Reshaping a nanobody against a single-stranded DNA-binding protein

A binder at this site has to cover β-strands on which arginines, acidic side chains and aromatic rings lie close together, so a charge that suits one neighbour may repel the next. The target was a single-stranded DNA-binding protein from Micrococcales, possibly one domain of it. All structures and binding effects were computed with a model rather than measured.

Target sequence: MSIPTRQCIVGEIASAPHMSKTTDGGERYFARIKIKARRPRPDGTYGPPAETFHNLVAFGRAAQRARTRVREGDVIVAAGYVREYVHTVAGVERRDEEFVMRWFGHDAWRTTYRIARTGHHRSEAAARRTTAPAEVGYATLAEGLAAAAEDALHAGGAR

Starting nanobody: QVQLQESGGGLVQAGSSLRLACAATGSDLILWDVGWYRQAPGKQRGMVAIIKFSGRIEYADSVKGRFTISRDNAKNTVYLQMNSLKPEDTATYYCHAYNEYLRLIGRGDYDYWGQGTQVTVSS

A model of the two together, with the target as the first chain:
Amino acid sequence: MSIPTRQCIVGEIASAPHMSKTTDGGERYFARIKIKARRPRPDGTYGPPAETFHNLVAFGRAAQRARTRVREGDVIVAAGYVREYVHTVAGVERRDEEFVMRWFGHDAWRTTYRIARTGHHRSEAAARRTTAPAEVGYATLAEGLAAAAEDALHAGGAR
Amino acid sequence: QVQLQESGGGLVQAGSSLRLACAATGSDLILWDVGWYRQAPGKQRGMVAIIKFSGRIEYADSVKGRFTISRDNAKNTVYLQMNSLKPEDTATYYCHAYNEYLRLIGRGDYDYWGQGTQVTVSS
């Protein structure tokens, strides 16, 4: 049995995120994401690094968690899929795309952070220790220019 | 407020080339979709070419292989290189700038048109 994999992107949140409702009343997270990647060439080699901008969305519970945890300037790893959508602009039908993130986390090369675990184990732990320190999401930039994530950006699809 | 100024139109012979420019002031267009549309007398305005904020490009079928859209972010300008011009390309050419992010967050300043530049191709 092969290791099950899925596609991911790594990038920096490049707009203030916006929350909205879908037509069925669910939550939607929207932001722009900047991705630095080398594009593959037909001969199997890679071109130079380039920065491109893309639409990033999340829905439902993923959107609810992203609302408070994924902010402008954050560098994240997001797993999910590309979705196309159709809309009308200036009287013209357009096809555009977005990345739908279902799982995400901050890139540890770019962000220092503390972990506070969710409370489903709280009753087991509460008798023995104090509450874990509050999580602090860090937009402080000391490691923001380290290039290590570039190698990981090209795991998309296959290694 | 974004202002779009088209330039580069004129009267040319069939088979000639022209380069249109759409220069923007008031905002950086790097995160905007910018496109060229054209309208001949008695016809509806139609899409010619769009360069999206992501770098993706779309062309109308009638101009593929002859026209090339490009963006110079340092000059805040989008170009339309028009080669092998035909009389059917005669129209007023309009620059259009659109920012879907601003629309989605409820801003009103997401959609702008230039005033147009005339291209006339004689046979």

Numbering runs sequentially along each chain, and residues belong to the nanobody unless labelled as the target's.

1. S54→L + N99→D changed a CDR2 serine that only grazed target T52, F53 and H54, and a CDR3 asparagine hydrogen-bonded to target R32. Predicted affinity fell sharply from the start, and no reliable pose emerged. Aspartate might seem a natural partner for arginine, but its effect could not be separated from the leucine's.

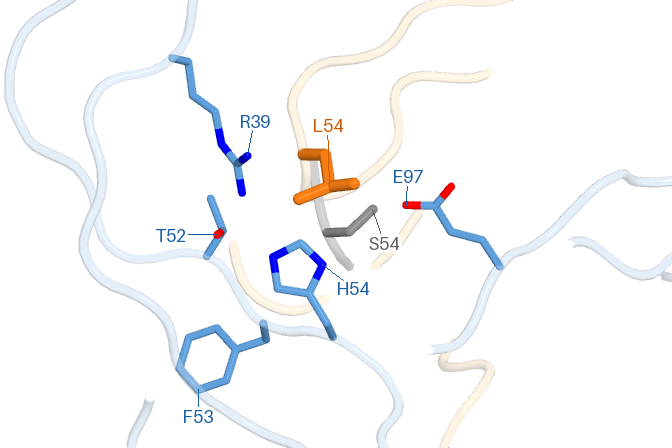
S54→L is shown near target T52, F53 and H54, with the old side chain gray, the new one orange and target residues blue. Each close-up shows one of several predicted models, with close polar atoms joined by dashes; the discussion ignores those that don't recur across predictions.

2. F53→I + E100→V replaced a CDR2 ring lying against target R32, F53, H54 and N55, and a CDR3 glutamate that hydrogen-bonded to target Y85 but sat near target D96. The predicted effect was positive, and both swaps were carried forward. I53 still packed against target R32 and F53 and made a backbone-to-backbone hydrogen bond with the latter, while V100 made little contact. Y98 gained packing against target H87, although Y37 lost its hydrogen bond to target R94. Relief of acid-acid repulsion, a better backbone fit, or both may explain the gain.

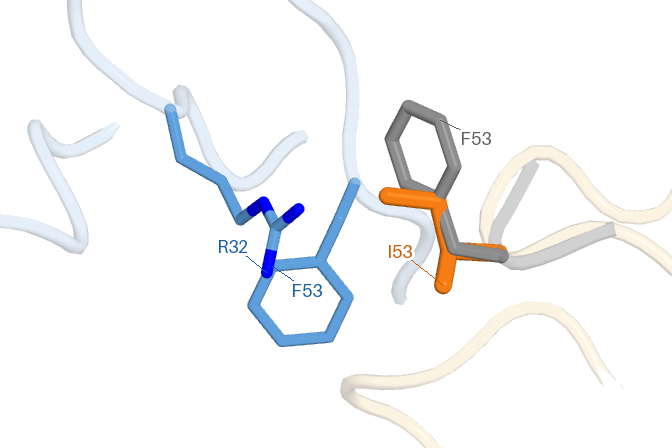
F53→I is shown with target R32 and F53, the old binder overlaid on the new pose.

3. I53→W + Y101→R altered that isoleucine and a CDR3 tyrosine that rested on target S15 and F30 and hydrogen-bonded to the backbone of target A16. The modelled interaction became much weaker than in the best design so far. The pose shifted, R101 kept only target F30, and N99 lost its bond to target R32. W53 touched more residues but lacked the backbone bond, suggesting that extra bulk was a poor trade for well-placed hydrogen bonds.

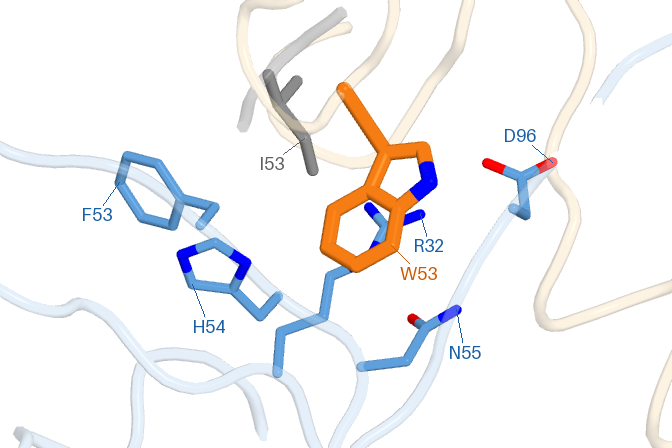
I53→W is shown among target R32, F53, H54 and N55.

4. D33→E + K52→R + Y101→K changed the same tyrosine and the salt bridges from D33 in CDR1 to target R94 and from K52 in CDR2 to target D96. The predicted effect was strongly negative, with no dependable pose. Swaps that conserve charge still alter reach and shape, though losing the tyrosine ring could equally have been responsible.

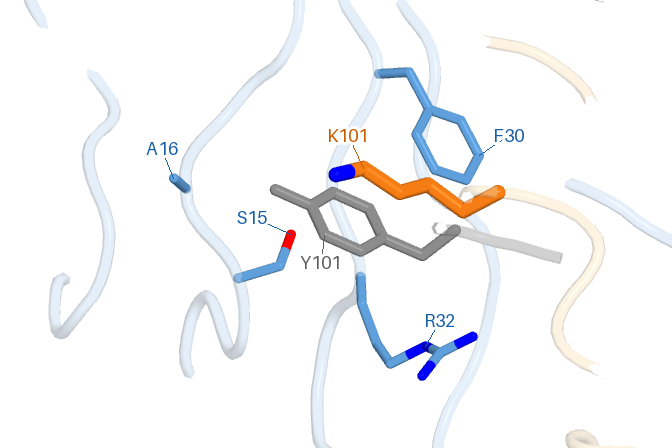
Y101→K is overlaid on the earlier pose beside target S15, A16, F30 and R32.

5. I53→V + E58→R shortened the isoleucine against target R32 and F53 and reversed a CDR2 charge that hardly reached target R95. Predicted affinity was essentially unchanged, so neither swap was kept. V53 lost the packing against target R32 but retained the backbone bond, and R58 bonded to the backbone of target E93. A β-branched residue may be enough at position 53, unless the swaps offset each other.

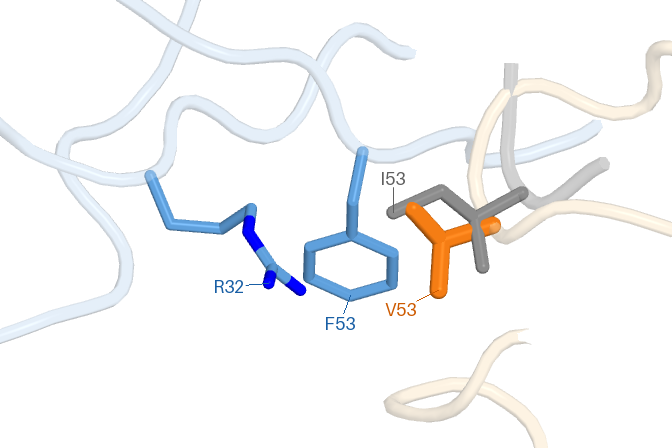
I53→V is shown against target R32 and F53.

6. S54→E + L104→S replaced a serine whose backbone bonded to target R39 and a CDR3 leucine lying on target F30 and L145. This variant was predicted to bind far more weakly. S104 kept only target F30, E54 packed against target H54 near target E97, and I53 lost its backbone bond. Repulsion between the glutamates and reduced packing at position 104 are both plausible causes.

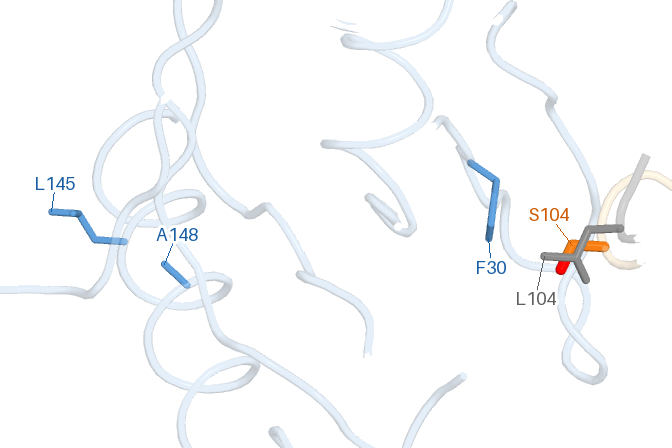
L104→S is shown near target F30, L145 and A148.

7. I53→L + Y98→R + G106→E changed the isoleucine beside target R32 and F53, a CDR3 tyrosine against target H87 and V89, and a CDR3 glycine with no lasting contact. Predicted affinity decreased steeply. The nanobody could not be placed with confidence, so no contacts showed which swap mattered.

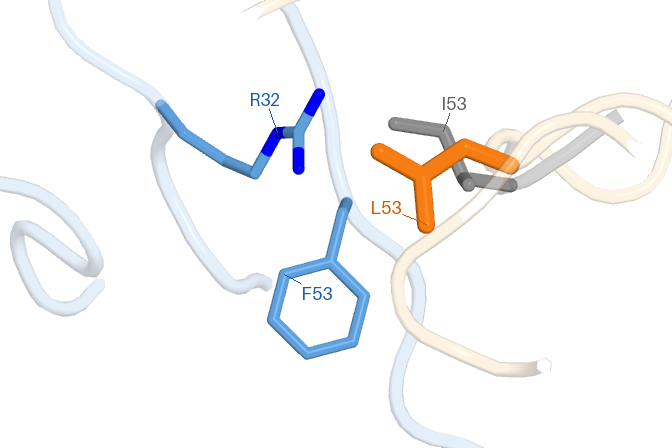
I53→L is overlaid on the earlier pose beside target R32 and F53.

8. L31→I + S54→L + Y101→N altered a CDR1 leucine that touched target F53 and bonded through its backbone to target R32, the serine by target R39, and the tyrosine on target S15 and F30. The modelled interaction weakened greatly, leaving the pose uncertain. Every replacement of Y101 accompanied a large loss, which suggests that its ring matters, although it was never changed alone.

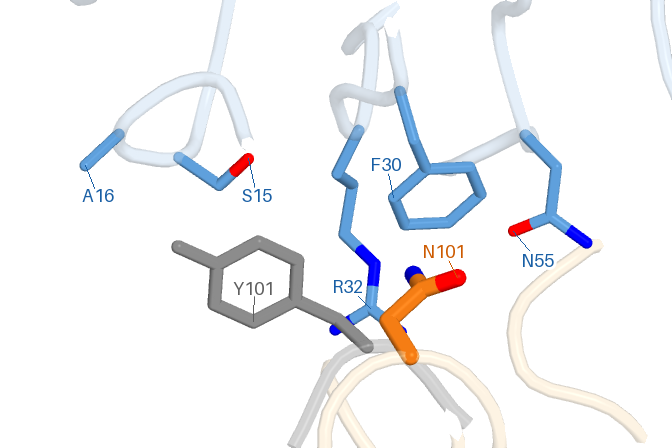
Y101→N is overlaid on the earlier pose near target S15, A16, F30 and R32.

9. I30→P + I105→M + G106→P replaced isoleucines touching target F53 and H18, respectively, along with the CDR3 glycine. The predicted effect was negative. P30 in CDR1 only brushed target F53, M105 still lay against target H18, and Y101 gained contact with target R32. Lost packing or the backbone restrictions of proline may have outweighed that gain.

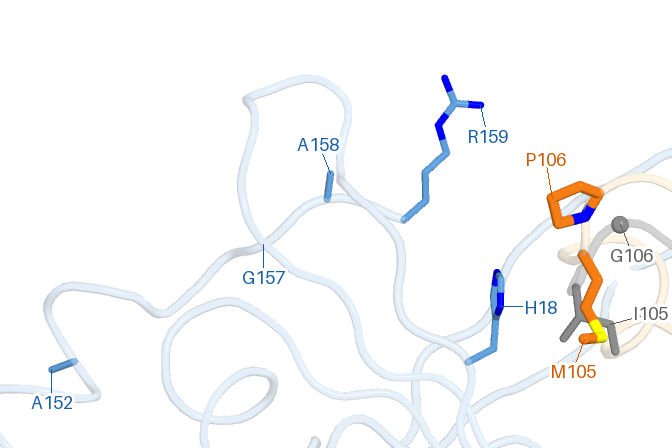
I105→M + G106→P is shown with target H18, A158 and R159.

10. R103→K + G108→L changed a CDR3 arginine bonded to the backbone of target T88 and a glycine with no regular partner. The modelled interaction stayed about as strong, and variant 2 remained the best design so far. K103 lay against target L145 instead, while L108 found no stable contact, so the arginine's hydrogen bond appeared replaceable.

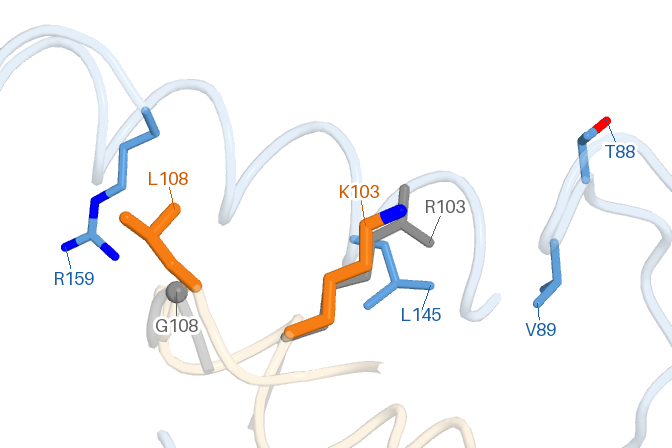
R103→K + G108→L is shown with target T88, V89, L145 and R159.

11. L31→Y + L104→D + I105→L changed the leucine by target R32 and F53, the leucine on target F30 and L145, and the isoleucine on target H18. Predicted affinity increased, and all three swaps were carried forward. D104 still touched target F30, but also formed a salt bridge with target R28 and hydrogen-bonded to target H18 through both side chain and backbone. Y31 and L105 preserved their predecessors' contacts, while Y101 gained packing against target R32 and I30 left target F53. The acid's match to this basic, polar patch is the likeliest explanation, though no variant isolated it.

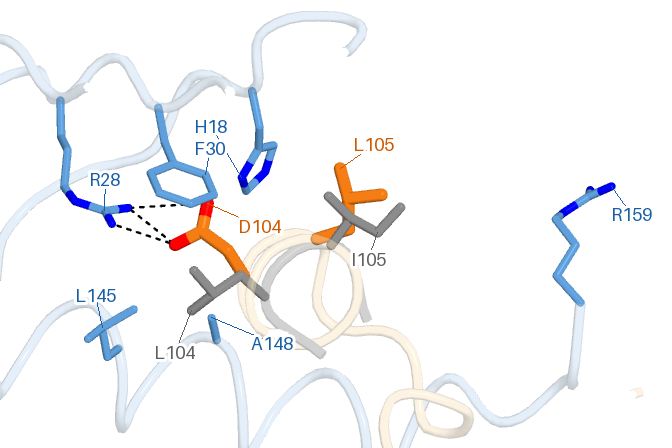
L104→D + I105→L is shown beside target H18, R28, F30 and L145.

12. Y31→N + N99→I + D104→P replaced the ring on target F53, the amide bonded to target R32, and the acid engaging target H18 and R28. Against the new best design so far, the predicted effect was strongly negative, and no trustworthy pose was found. Isoleucine has no polar side chain, and proline lacks both a charge and a backbone NH, so lost polar bonds probably contributed.

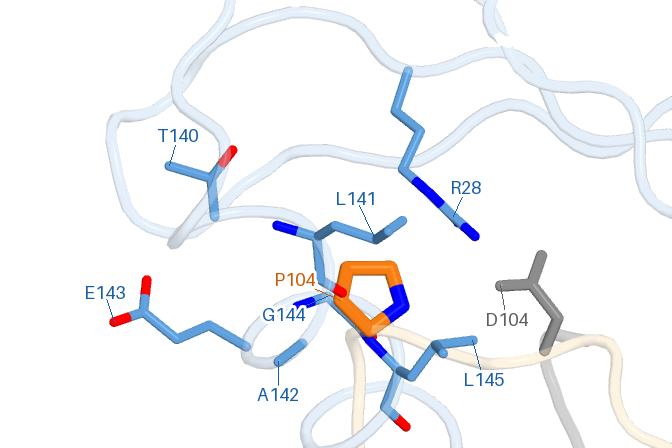
D104→P is overlaid on the earlier pose near target R28 and L145.

13. D33→G + S54→A + G106→L changed the acid paired with target R94, the serine now bonded backbone to backbone with target F53, and the non-contacting glycine. The variant was predicted to bind much more weakly and had no well-defined pose. Removing the salt bridge could explain this, as could changing loop flexibility by adding one glycine and removing another.

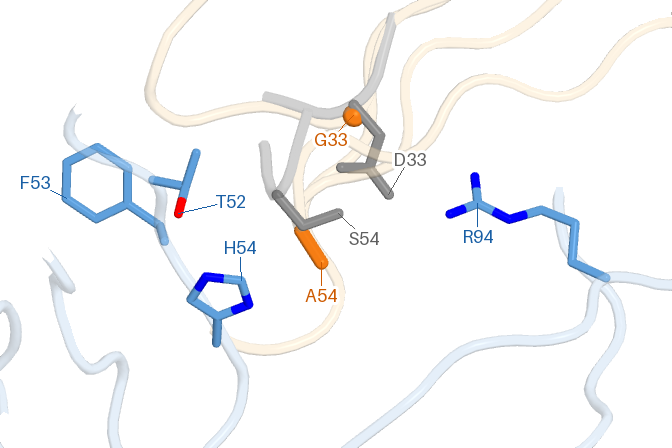
D33→G + S54→A is overlaid on the earlier pose with target T52, F53, H54 and R94.

14. L105→I + R107→F + D109→G altered CDR3 residues resting on target H18 and R159, respectively, and an aspartate without a lasting partner. Predicted affinity dropped a long way. The pose moved, and although I105 still touched target H18, F107 made no stable contact and D104 lost its backbone bond to that histidine. Since isoleucine had served at position 105 before, the other swaps may have disturbed the loop.

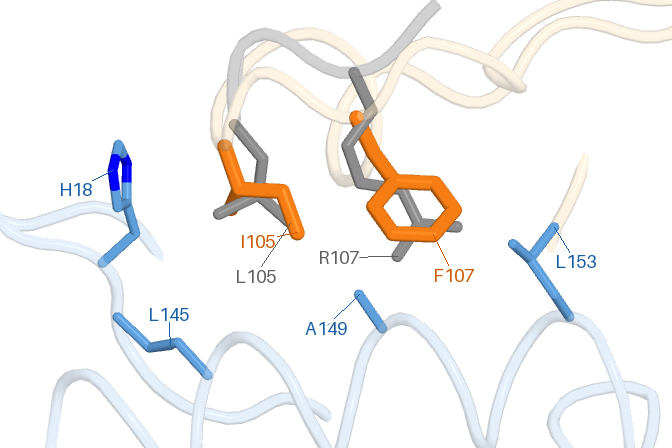
L105→I + R107→F is shown with target H18, L145 and L153, the old binder overlaid on the new pose.

15. E58→D + L105→A + D109→Y changed the glutamate skimming target R95, the leucine on target H18, and the same free aspartate. The modelled interaction got far weaker. In a shifted pose, A105 left target H18, D58 had no steady partner, and Y101 lost its contact with target S15 and its bond to target A16. Y109 reached target V89, but this apparently could not make up for the loosened hold elsewhere.

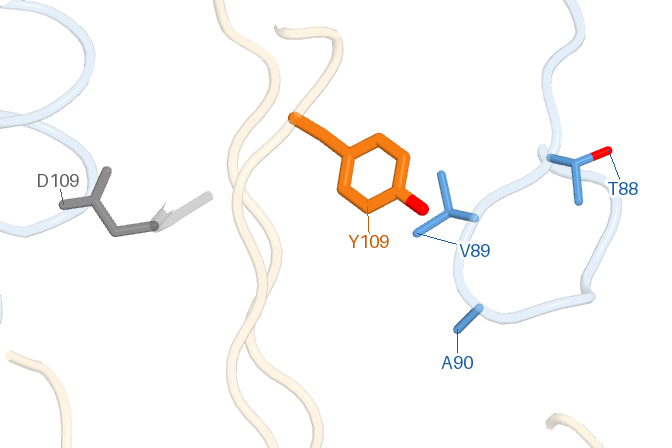
D109→Y is shown with target T88, V89 and A90, the old binder overlaid on the new pose.

16. L105→H + Y110→M replaced the leucine on target H18 and a CDR3 tyrosine with no persistent target contact. A large decrease in predicted affinity followed. The pose shifted, H105 merely grazed target S20, M110 stayed clear of the target, and Y31 lost its backbone bond to target R32. Position 105 probably needs a sizeable aliphatic side chain, though Y110 may also have supported the loop.

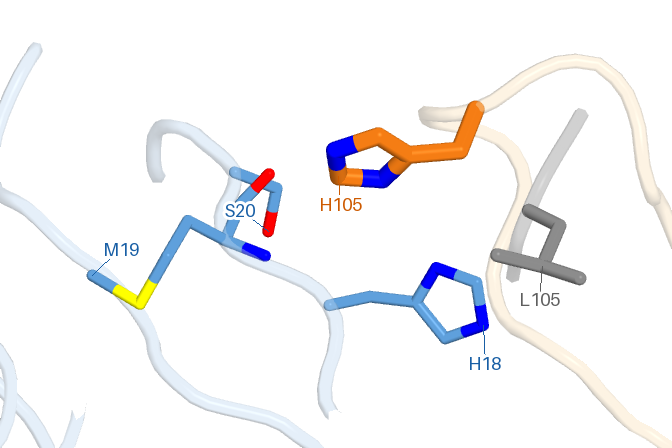
L105→H is shown near target H18, M19 and S20.

The best design overall was variant 11, carrying L31→Y + F53→I + E100→V + L104→D + I105→L. It was predicted to bind more tightly than the start, with a confidently modelled interface.

Final nanobody: QVQLQESGGGLVQAGSSLRLACAATGSDLIYWDVGWYRQAPGKQRGMVAIIKISGRIEYADSVKGRFTISRDNAKNTVYLQMNSLKPEDTATYYCHAYNVYLRDLGRGDYDYWGQGTQVTVSS

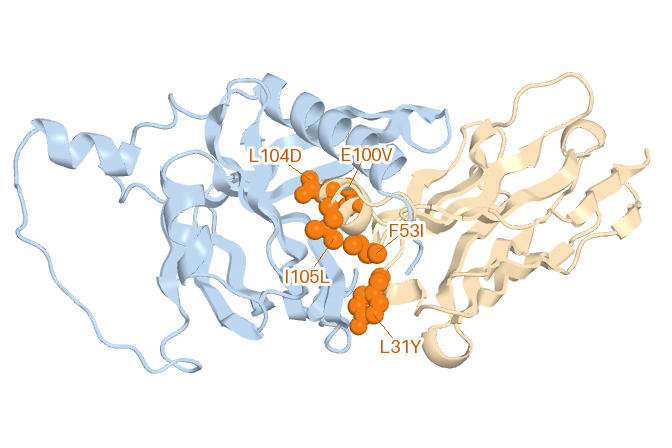
The whole final complex is shown with the target pale blue, the binder pale orange and side chains that differ from the start as orange spheres.

Because swaps always came in groups, preferences at single positions remain inferences. In CDR3, the predictions favor tyrosine at 101 against target S15, A16 and F30, aspartate at 104 facing target H18 and R28, and leucine or isoleucine at 105 on target H18. They also favor keeping Y98 on target H87 and V89, N99 bonded to target R32, and a neutral residue at 100.

Elsewhere, they favor a bulky residue at 31, a β-branched one at 53 and serine at 54, all meeting target F53. Salt bridges from D33, K52 and R56 to target R94, D96 and E97, and framework packing on target A90 and V92, complete the modelled hold. The predictions argue against adding acids near target D96 and E97, enlarging position 54, putting prolines in these loops, or trading established contacts for new ones that shift the pose.